A patch rich in methionine and aromatic side chains, interrupted by acidic groups and exposed backbone, poses a double problem: a binder must cover greasy surface while satisfying the polar atoms it takes away from water. Here the patch belongs to a DUF4919 domain-containing protein from Cytophagales bacterium WSM2-2, and the binder is an antibody Fv. All structures and binding effects below are computed, not measured.

Target: MNINELSDNELNIFQQVISLCGTMEEKSKQLKDSGTFDKYREIHNQYLRLINTTEDKEEFNEALKRLIFLNWYHMMEPSCFTGLWELDGDTIHESYLHLNDYLKTNKADGELKWMVSYYSHNDWTILLYSEKEMPELTAFVKSVDRTKSHLPDKDVLAKTMIDRGQMGKYFASM

Starting Fv: VH: QVQLQQSGAELMKPGASVKISCKATGYTIKPALSAWVKQRPGHGLEWIGEIYLRFGYINYNEKFKGKATFTADTSSNTAYMQLSSLTSEDSAVYYCARFGSKAYATFYWGQGTTLTVSS VL: DIQMTQTTSSLSASLGDRVTISCRASQDISKYLNWYQQKPDGTVKLLIYYTKYLYSGVPSRFSGSGSGTDYSLTISNLEQEDIATYFCQQYYTYPATFGGGTKLEIK

Modelled complex:
């Protein structure tokens, strides 16, 4: 499954989520009963498979950004608004190994760095996975200046976040 | 570090309205879920409701419908709760909180705002 | 609404003791249970989420357990800073509801 097909699948789930009515509990039940949580868990696993198989560096970089966003997002916001529930821990762990390697080898671009800096306001979301065996990621997260938002201007987000899955929808909503 | 800074203590007369503010630093409130909680002296904690600006979602506990109204100012990164038609039963400490996905836990709490309603 | 009951409203213990605080739900809540600490100055912090998982920065002497309707928070090797009131909270059904609290004092 390529990056565009994964984006389309995320957009289908997003449209389902925003169309739901009721309380958070009622929305969550509808998503569970429809198999939406299982579908999104598979999309998350497919992003990692894409990272492990693609030869396109731009596709690799984009998939990594989206994968790390989903790791953070599922921990921060209720499943009835995200469509995300109980992601596979092995997938999350391996995705952070890729990010650690990117930081170790200086391959992380400015966008990935400000995204991870933004996530690091809630450092526990990453340190839970990184602290024992991912020293470069751990050091990066601990060094972040938490007095700053790290976000680009809203104009930049509006232009750069088009058609980038739920990550794009999230950052464009700022 | 994440901080929720609430407005100071309020002394109000019955029948009045009050607006409690909650300024967030360390995150943006628009794409984040906020909650409000009441604590009366000698009572437990009561969930008032939650607001999620990004999705236009507001939900009040039935006990507080008509009593509490949630608003926010995204430009100042500040959430508000207005309490109307105050009675002595509204005397309490009120908390704002950052509410989230991981088991619907409340990760961060404001310092509390004491409201006293007396004639 | 699901009622949460902490039958022990106040508890006294000595430094270094192991204490257990109980919380009972009026129905099965499938481990959707959090624990909070409220210090005497009113400061509230999350300790444990989803029955047993320690929140970031919480000392390992805190632990949680339970299933169904019966849940508990255990504090081993009690320290002076543990003087607080402890609340359980369910989120299995709306609205979220809290136990009445257990005030812990050190002898």
């Amino acid at each position: 499954m390529n990056i565009n097909e994964l984006s389309d699948n995320e957009l289908n789930i997003f449209q389902q989520v925003i169309s739901l009515c009721g309380t958070m509990e009622e929305k969550s039940k509808q998503l569970k009963d429809s198999g939406t949580f299982d579908k999104y868990r598979e999309i998350h696993n497919q992003y990692l498979r894409l990272i492990n198989t693609t030869e396109d560096k731009e596709e690799f970089n984009e998939a990594l950004k989206r994968l790390i966003f989903l790791n953070w997002y599922h921990m921060m916001e209720p499943s009835c608004f995200t469509g995300l529930w109980e992601l596979d821990g092995d997938t999350i762990h391996e995705s952070y190994l890729h990010l650690n390697d990117y930081l170790k080898t200086n391959k992380a671009d400015g966008e990935l760095k400000w995204m991870v800096s933004y996530y690091s306001h809630n450092d526990w979301t990453i340190l839970l996975y990184s602290e024992k065996e991912m020293p470069e990621l751990t050091a990066f997260v601990k060094s972040v200046d938490r007095t700053k938002s790290h976000l680009p201007d809203k104009d930049v987000l509006a232009k750069t976040m088009i058609d980038r899955g739920q990550m794009g929808k999230y950052f464009a909503s700022m | 570090q994440v901080q929720l800074q609430q407005s100071g203590a309020e002394l109000m007369k019955p029948g009045a309205s009050v607006k409690i503010s909650c300024k967030a630093t360390g995150y943006t409130i628009k794409p984040a879920l906020s909650a409000w909680v009441k604590q009366r002296p000698g009572h437990g904690l009561e969930w008032i409701g939650e607001i999620y600006l990004r999705f236009g979602y507001i939900n009040y506990n039935e006990k507080f419908k008509g009593k509490a109204t949630f608003t926010a100012d995204t430009s100042s990164n500040t959430a508000y709760m207005q309490l109307s038609s105050l009675t002595s039963e509204d005397s309490a400490v009120y908390y704002c909180a950052r509410f989230g996905s991981k088991a619907y836990a409340t990760f961060y709490w404001g310092q509390g705002t004491t409201l006293t309603v007396s004639s | 609404d699901i009622q949460m009951t902490q039958t022990t409203s106040s508890l006294s213990a000595s430094l270094g003791d192991r204490v257990t605080i109980s919380c009972r739900a009026s129905q099965d809540i499938s481990k959707y249970l959090n624990w909070y600490q409220q210090k005497p100055d009113g400061t509230v912090k999350l300790l444990i989420y989803y029955t047993k998982y320690l929140y970031s920065g919480v000392p390992s002497r805190f632990s949680g357990s339970g299933s169904g309707t019966d849940y508990s928070l255990t504090i081993s090797n009690l320290e002076q800073e543990d003087i607080a009131t402890y609340f359980c909270q369910q989120y299995y059904t709306y609205p979220a509801t809290f136990g009445g609290g257990t005030k812990l004092e050190i002898k």

Binder residues are marked HC (heavy chain) or LC (light chain), and unmarked residues are the target's. Numbering is sequential along each chain. Each trial mutates the reference, meaning the best design so far, and is kept only if it ranks better.

## Trial 1

HC P31H, in CDR-H1, ranks about level with the starting design. Histidine preserves proline's packing against Tyr170 and Met174 and adds hydrogen bonds to Ser173 and the Tyr170 backbone. Losses elsewhere, including a bond from the HC-neighboring light chain (the LC Tyr94 backbone) to Glu25, may cancel the benefit.

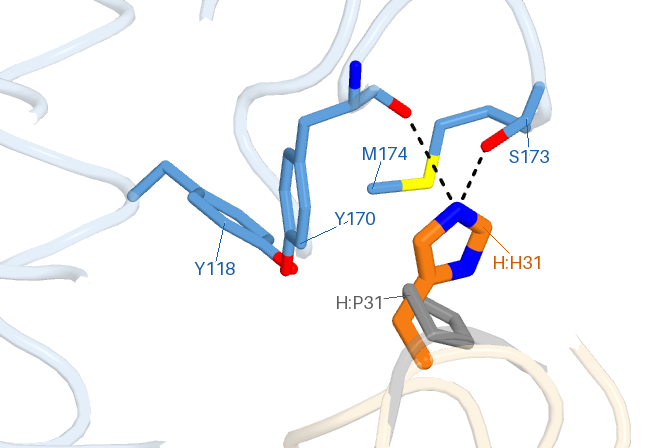
HC P31H beside target Tyr170, Ser173 and Met174, with the old side chain gray, the new one orange and target residues blue. Each close-up shows one of several predicted models, with close polar atoms joined by dashes; the text counts only contacts that most of the models share.

## Trial 2

With HC F55Y + HC S101G, predicted affinity is far lower. In CDR-H2, tyrosine gives up phenylalanine's packing against Phe14 and Ile18 and bonds to Tyr73, which HC Arg54 releases. In CDR-H3, glycine loses serine's hydrogen bonds to the backbone of His74, Met76 and Glu77. Either mutation could be responsible.

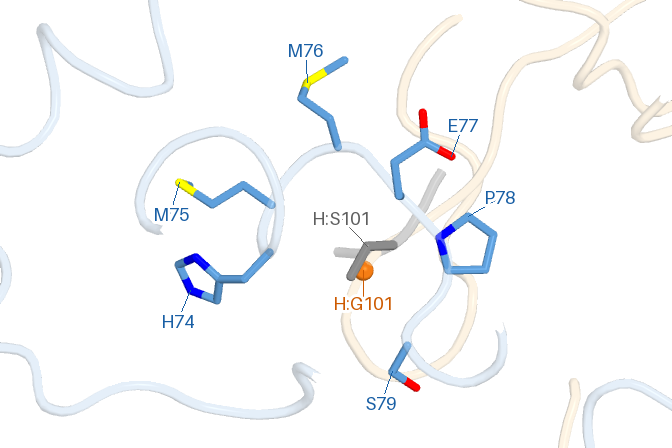
HC S101G with the target segment from His74 to Ser79.

## Trial 3

HC L33Q + HC R98G + LC S56R is computed to be strongly unfavorable. Glycine removes the CDR-H3 salt bridge to Glu77, while glutamine exchanges leucine's packing against Met24 and Pro78 for a neutral hydrogen bond to that glutamate. The new CDR-L2 arginine pairs with Asp123 but sits near the like charge of Arg146. The pose shifts, and these possible costs cannot be separated.

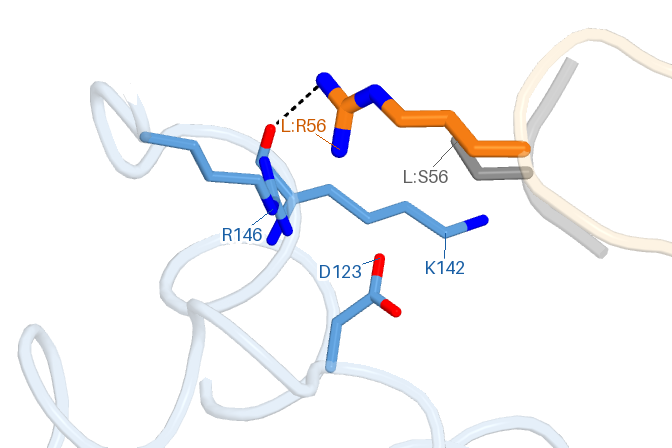
LC S56R near target Asp123, Lys142 and Arg146, with the old binder overlaid on the new pose.

## Trial 4

HC R54L, in CDR-H2, ranks worse. Arginine donates a hydrogen bond to Tyr73 and rests against Ser173, whereas leucine only grazes Ser173. This position appears to need reach and a polar tip.

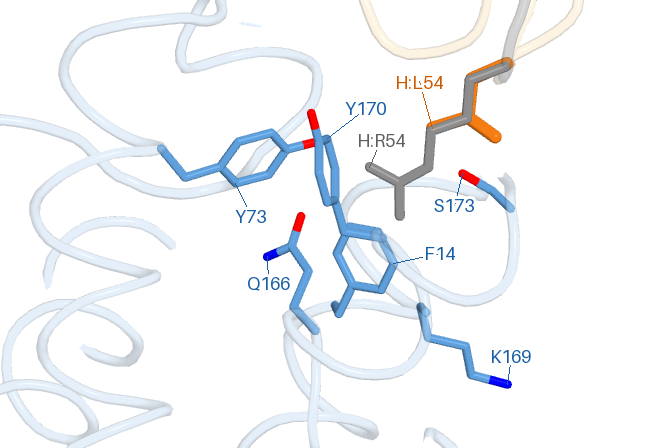
HC R54L among target Tyr73, Tyr170 and Ser173.

## Trial 5

Predicted affinity is lower for HC Y52F + HC Y104K. Phenylalanine stays against Phe81 but lacks the hydroxyl that bonds to Glu77. Lysine finds no lasting partner, where the CDR-H3 tyrosine covers Met24 and Pro78 and bonds to Ser28. Both losses plausibly contribute.

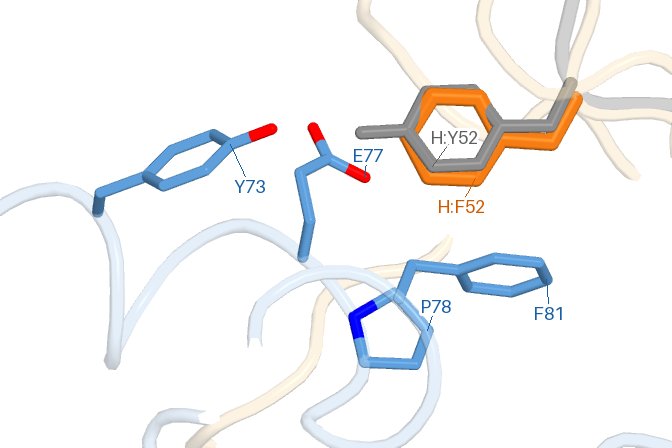
HC Y52F beside target Glu77, Pro78 and Phe81.

## Trial 6

HC P31H + HC A32G ranks better and becomes the reference. Histidine again lies against Tyr170 and Met174 and bonds to Ser173. Glycine, like the alanine it replaces, hardly reaches Glu77. Since histidine alone is neutral, glycine may help indirectly, giving CDR-H1 the backbone freedom to seat the ring comfortably.

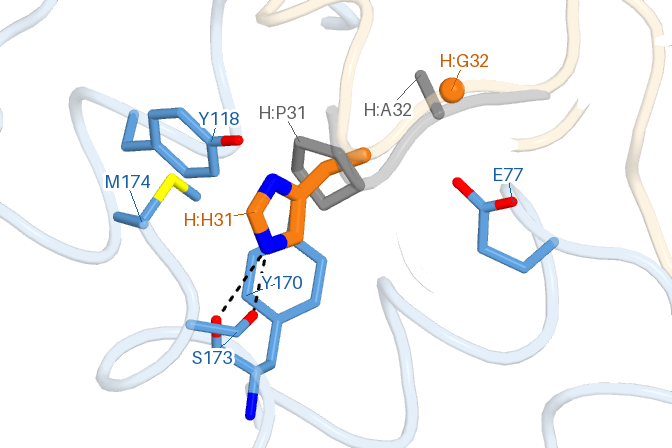
HC P31H + HC A32G with target Glu77, Tyr170, Ser173 and Met174.

## Trial 7

HC G100I + HC K102L leaves predicted affinity essentially unchanged. In CDR-H3, isoleucine reaches Met76 and Trp124, where glycine offers little. Leucine trades lysine's Trp85 contact for Trp124 and Met75, including a backbone hydrogen bond to the latter. However, HC Arg98 and HC Tyr104 lose their bonds to Met76 and Ser28, respectively, perhaps offsetting these gains.

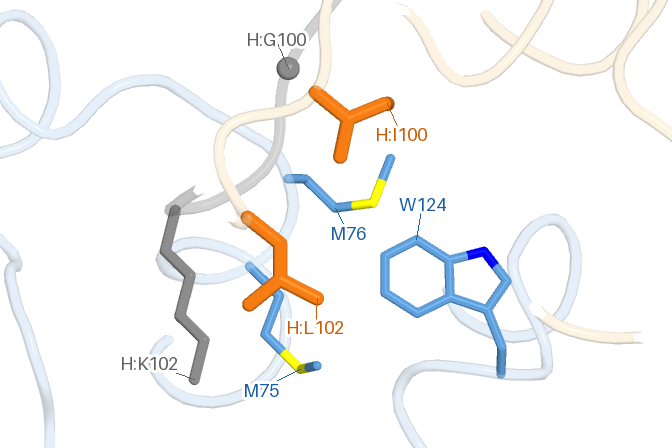
HC G100I + HC K102L near target Met75, Met76 and Trp124, with the old binder overlaid on the new pose.

## Trial 8

HC K102F is computed to be roughly neutral. Lysine's contact with Trp85 disappears, and the new ring merely brushes Met24. HC Ala103 takes over at Trp85, which may explain why so little changes.

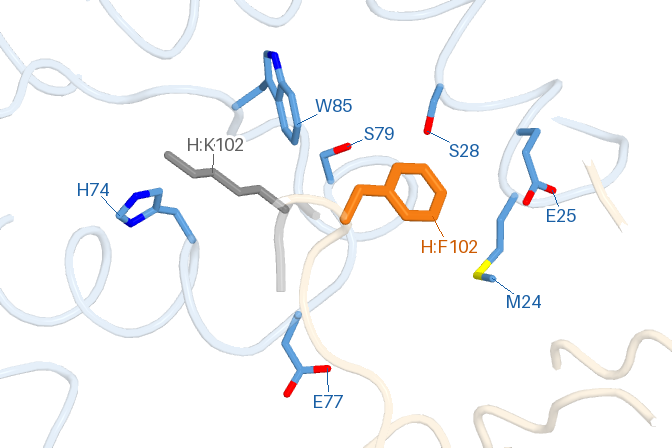
HC K102F with target Met24, Ser28 and Trp85.

## Trial 9

The reversion HC H31P ranks far worse. Histidine's contacts with Tyr170, Ser173 and Met174 vanish, and proline, now beside HC Gly32, fails to recover its original packing. The glycine therefore seems useful only together with histidine: neighboring mutations need not be additive.

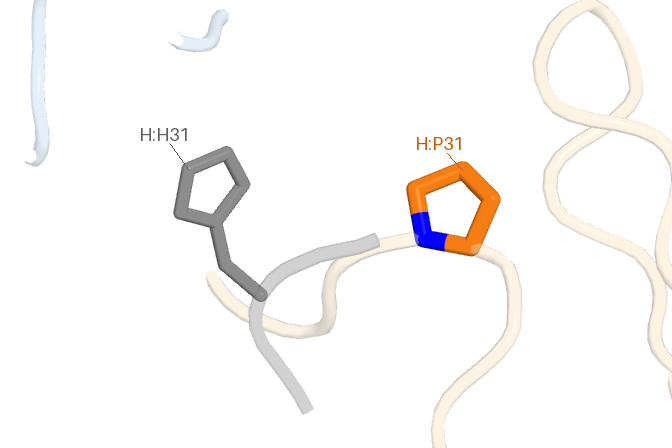
HC H31P, with the old binder overlaid on the new pose.

## Trial 10

HC E50P + HC Y52R + HC G100A gives far lower predicted affinity. In the reference, HC Glu50 touches Met24, HC Tyr52 engages Glu77 and Phe81, and HC Gly100 skims the surface. The mutant cannot be placed reliably, so no new contacts explain the result. Proline might distort the strand leading into CDR-H2, but that is conjecture.

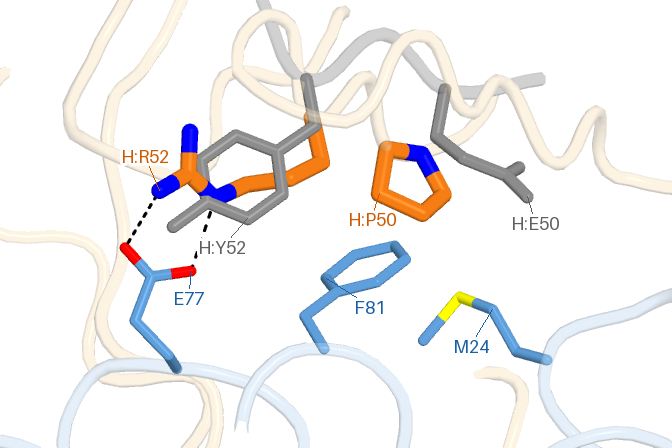
HC E50P + HC Y52R with target Met24, Glu77 and Phe81.

## Trial 11

HC L33F + LC Y91G is computed to be highly unfavorable. Phenylalanine keeps leucine's contacts with Pro78 and Phe81 and adds Met24, while the CDR-L3 glycine gives up only a faint touch on Glu25. The damage may be indirect, since HC Ser101 loses its backbone bond to Met76 and HC Tyr104 lets go of Ser28 and Pro78. Either added bulk or lost support could displace CDR-H3.

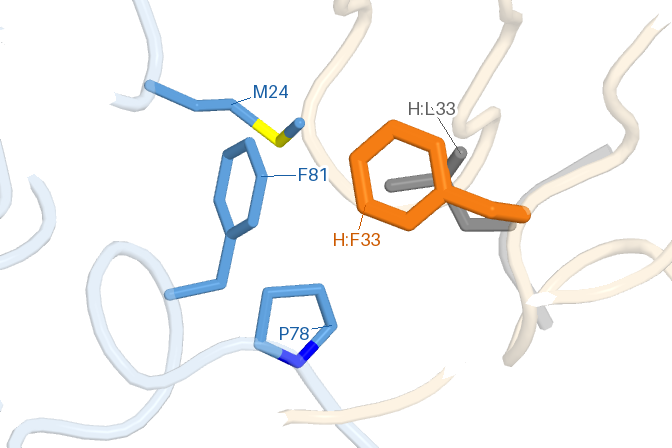
HC L33F beside target Met24, Pro78 and Phe81.

## Trial 12

Predicted affinity is higher with HC S101G, which joins the reference. Serine's packing against Met75 goes, but the backbone hydrogen bond to Met76 survives, and HC Lys102 gains a salt bridge to Glu86. Glycine may let the loop settle more easily. This casts suspicion on HC F55Y in trial 2, although CDR-H1 also differs between the two designs.

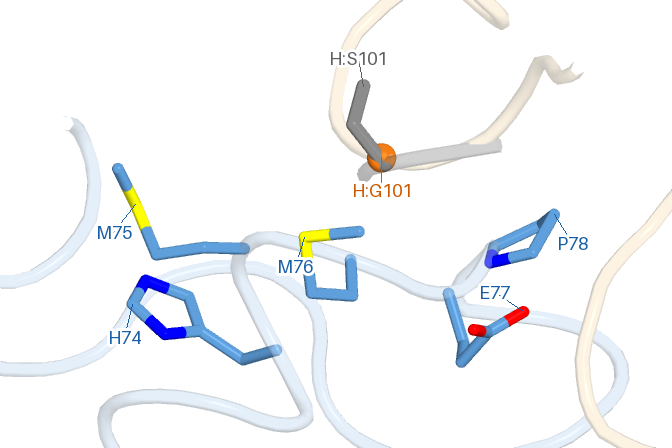
HC S101G along the target segment from His74 to Pro78.

## Trial 13

HC L53P + HC G100I + HC K102F is computed to be favorable, and all three are carried forward. Isoleucine adds packing against Met76 and Trp124. Phenylalanine abandons lysine's partners, Trp85 and Glu86, to lie against Met75 and Trp124, with a backbone hydrogen bond to Met75. Neither residue at HC position 53 holds a target contact.

Hydrophobic burial is a plausible cause, yet similar mutations are neutral in trials 7 and 8. The benefit may depend on this particular pairing, on HC Gly101 or on the proline.

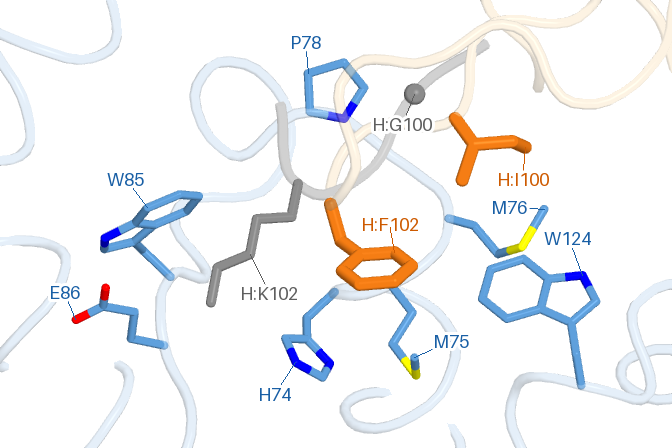
HC G100I + HC K102F with target Met75, Met76, Trp85 and Trp124.

## Trial 14

HC H31Y + HC I100W ranks far worse. It replaces the histidine bonded to Tyr170 and Ser173 and the isoleucine nestled against Met76 and Trp124. No trustworthy pose emerges, so overcrowding by the larger rings is only a guess.

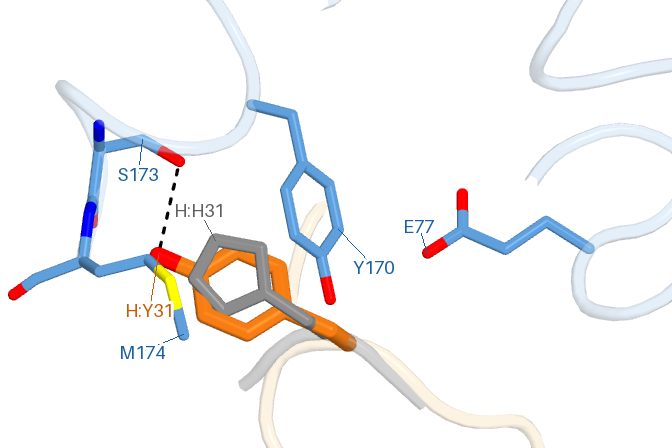
HC H31Y near target Tyr170, Ser173 and Met174.

## What the predictions favor

The best design comes from trial 13 and ranks far better than the start. Its mutations all lie in the HC: P31H + A32G + L53P + G100I + S101G + K102F.

Final Fv: VH: QVQLQQSGAELMKPGASVKISCKATGYTIKHGLSAWVKQRPGHGLEWIGEIYPRFGYINYNEKFKGKATFTADTSSNTAYMQLSSLTSEDSAVYYCARFIGFAYATFYWGQGTTLTVSS VL: DIQMTQTTSSLSASLGDRVTISCRASQDISKYLNWYQQKPDGTVKLLIYYTKYLYSGVPSRFSGSGSGTDYSLTISNLEQEDIATYFCQQYYTYPATFGGGTKLEIK

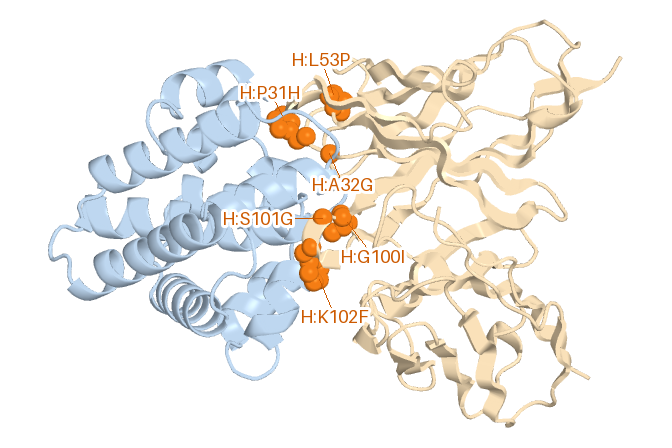
The final complex, with the target pale blue, the binder pale orange and side chains that differ from the start as orange spheres.

At the center of the site, the predictions favor polar partners for Glu77: a positive charge from HC Arg98 and a hydroxyl from HC Tyr52. Beside it, they favor hydrophobic HC Ile100 and HC Phe102 over Met75, Met76 and Trp124, flanking HC Gly101 in a loop that bonds backbone to backbone with the target. Aromatic HC Phe55 and HC Tyr57 cover Phe81 and its surroundings. Around Tyr73, Tyr170 and Ser173, the preference is for hydrogen bonding from HC Arg54 and from HC His31, paired with HC Gly32.

Single mutations argue against leucine at HC position 54 and against proline directly before HC Gly32. Combined mutations warn, less specifically, against removing Glu77's partners, enlarging residues that already fit, and adding contacts at the expense of the backbone bond to Met76.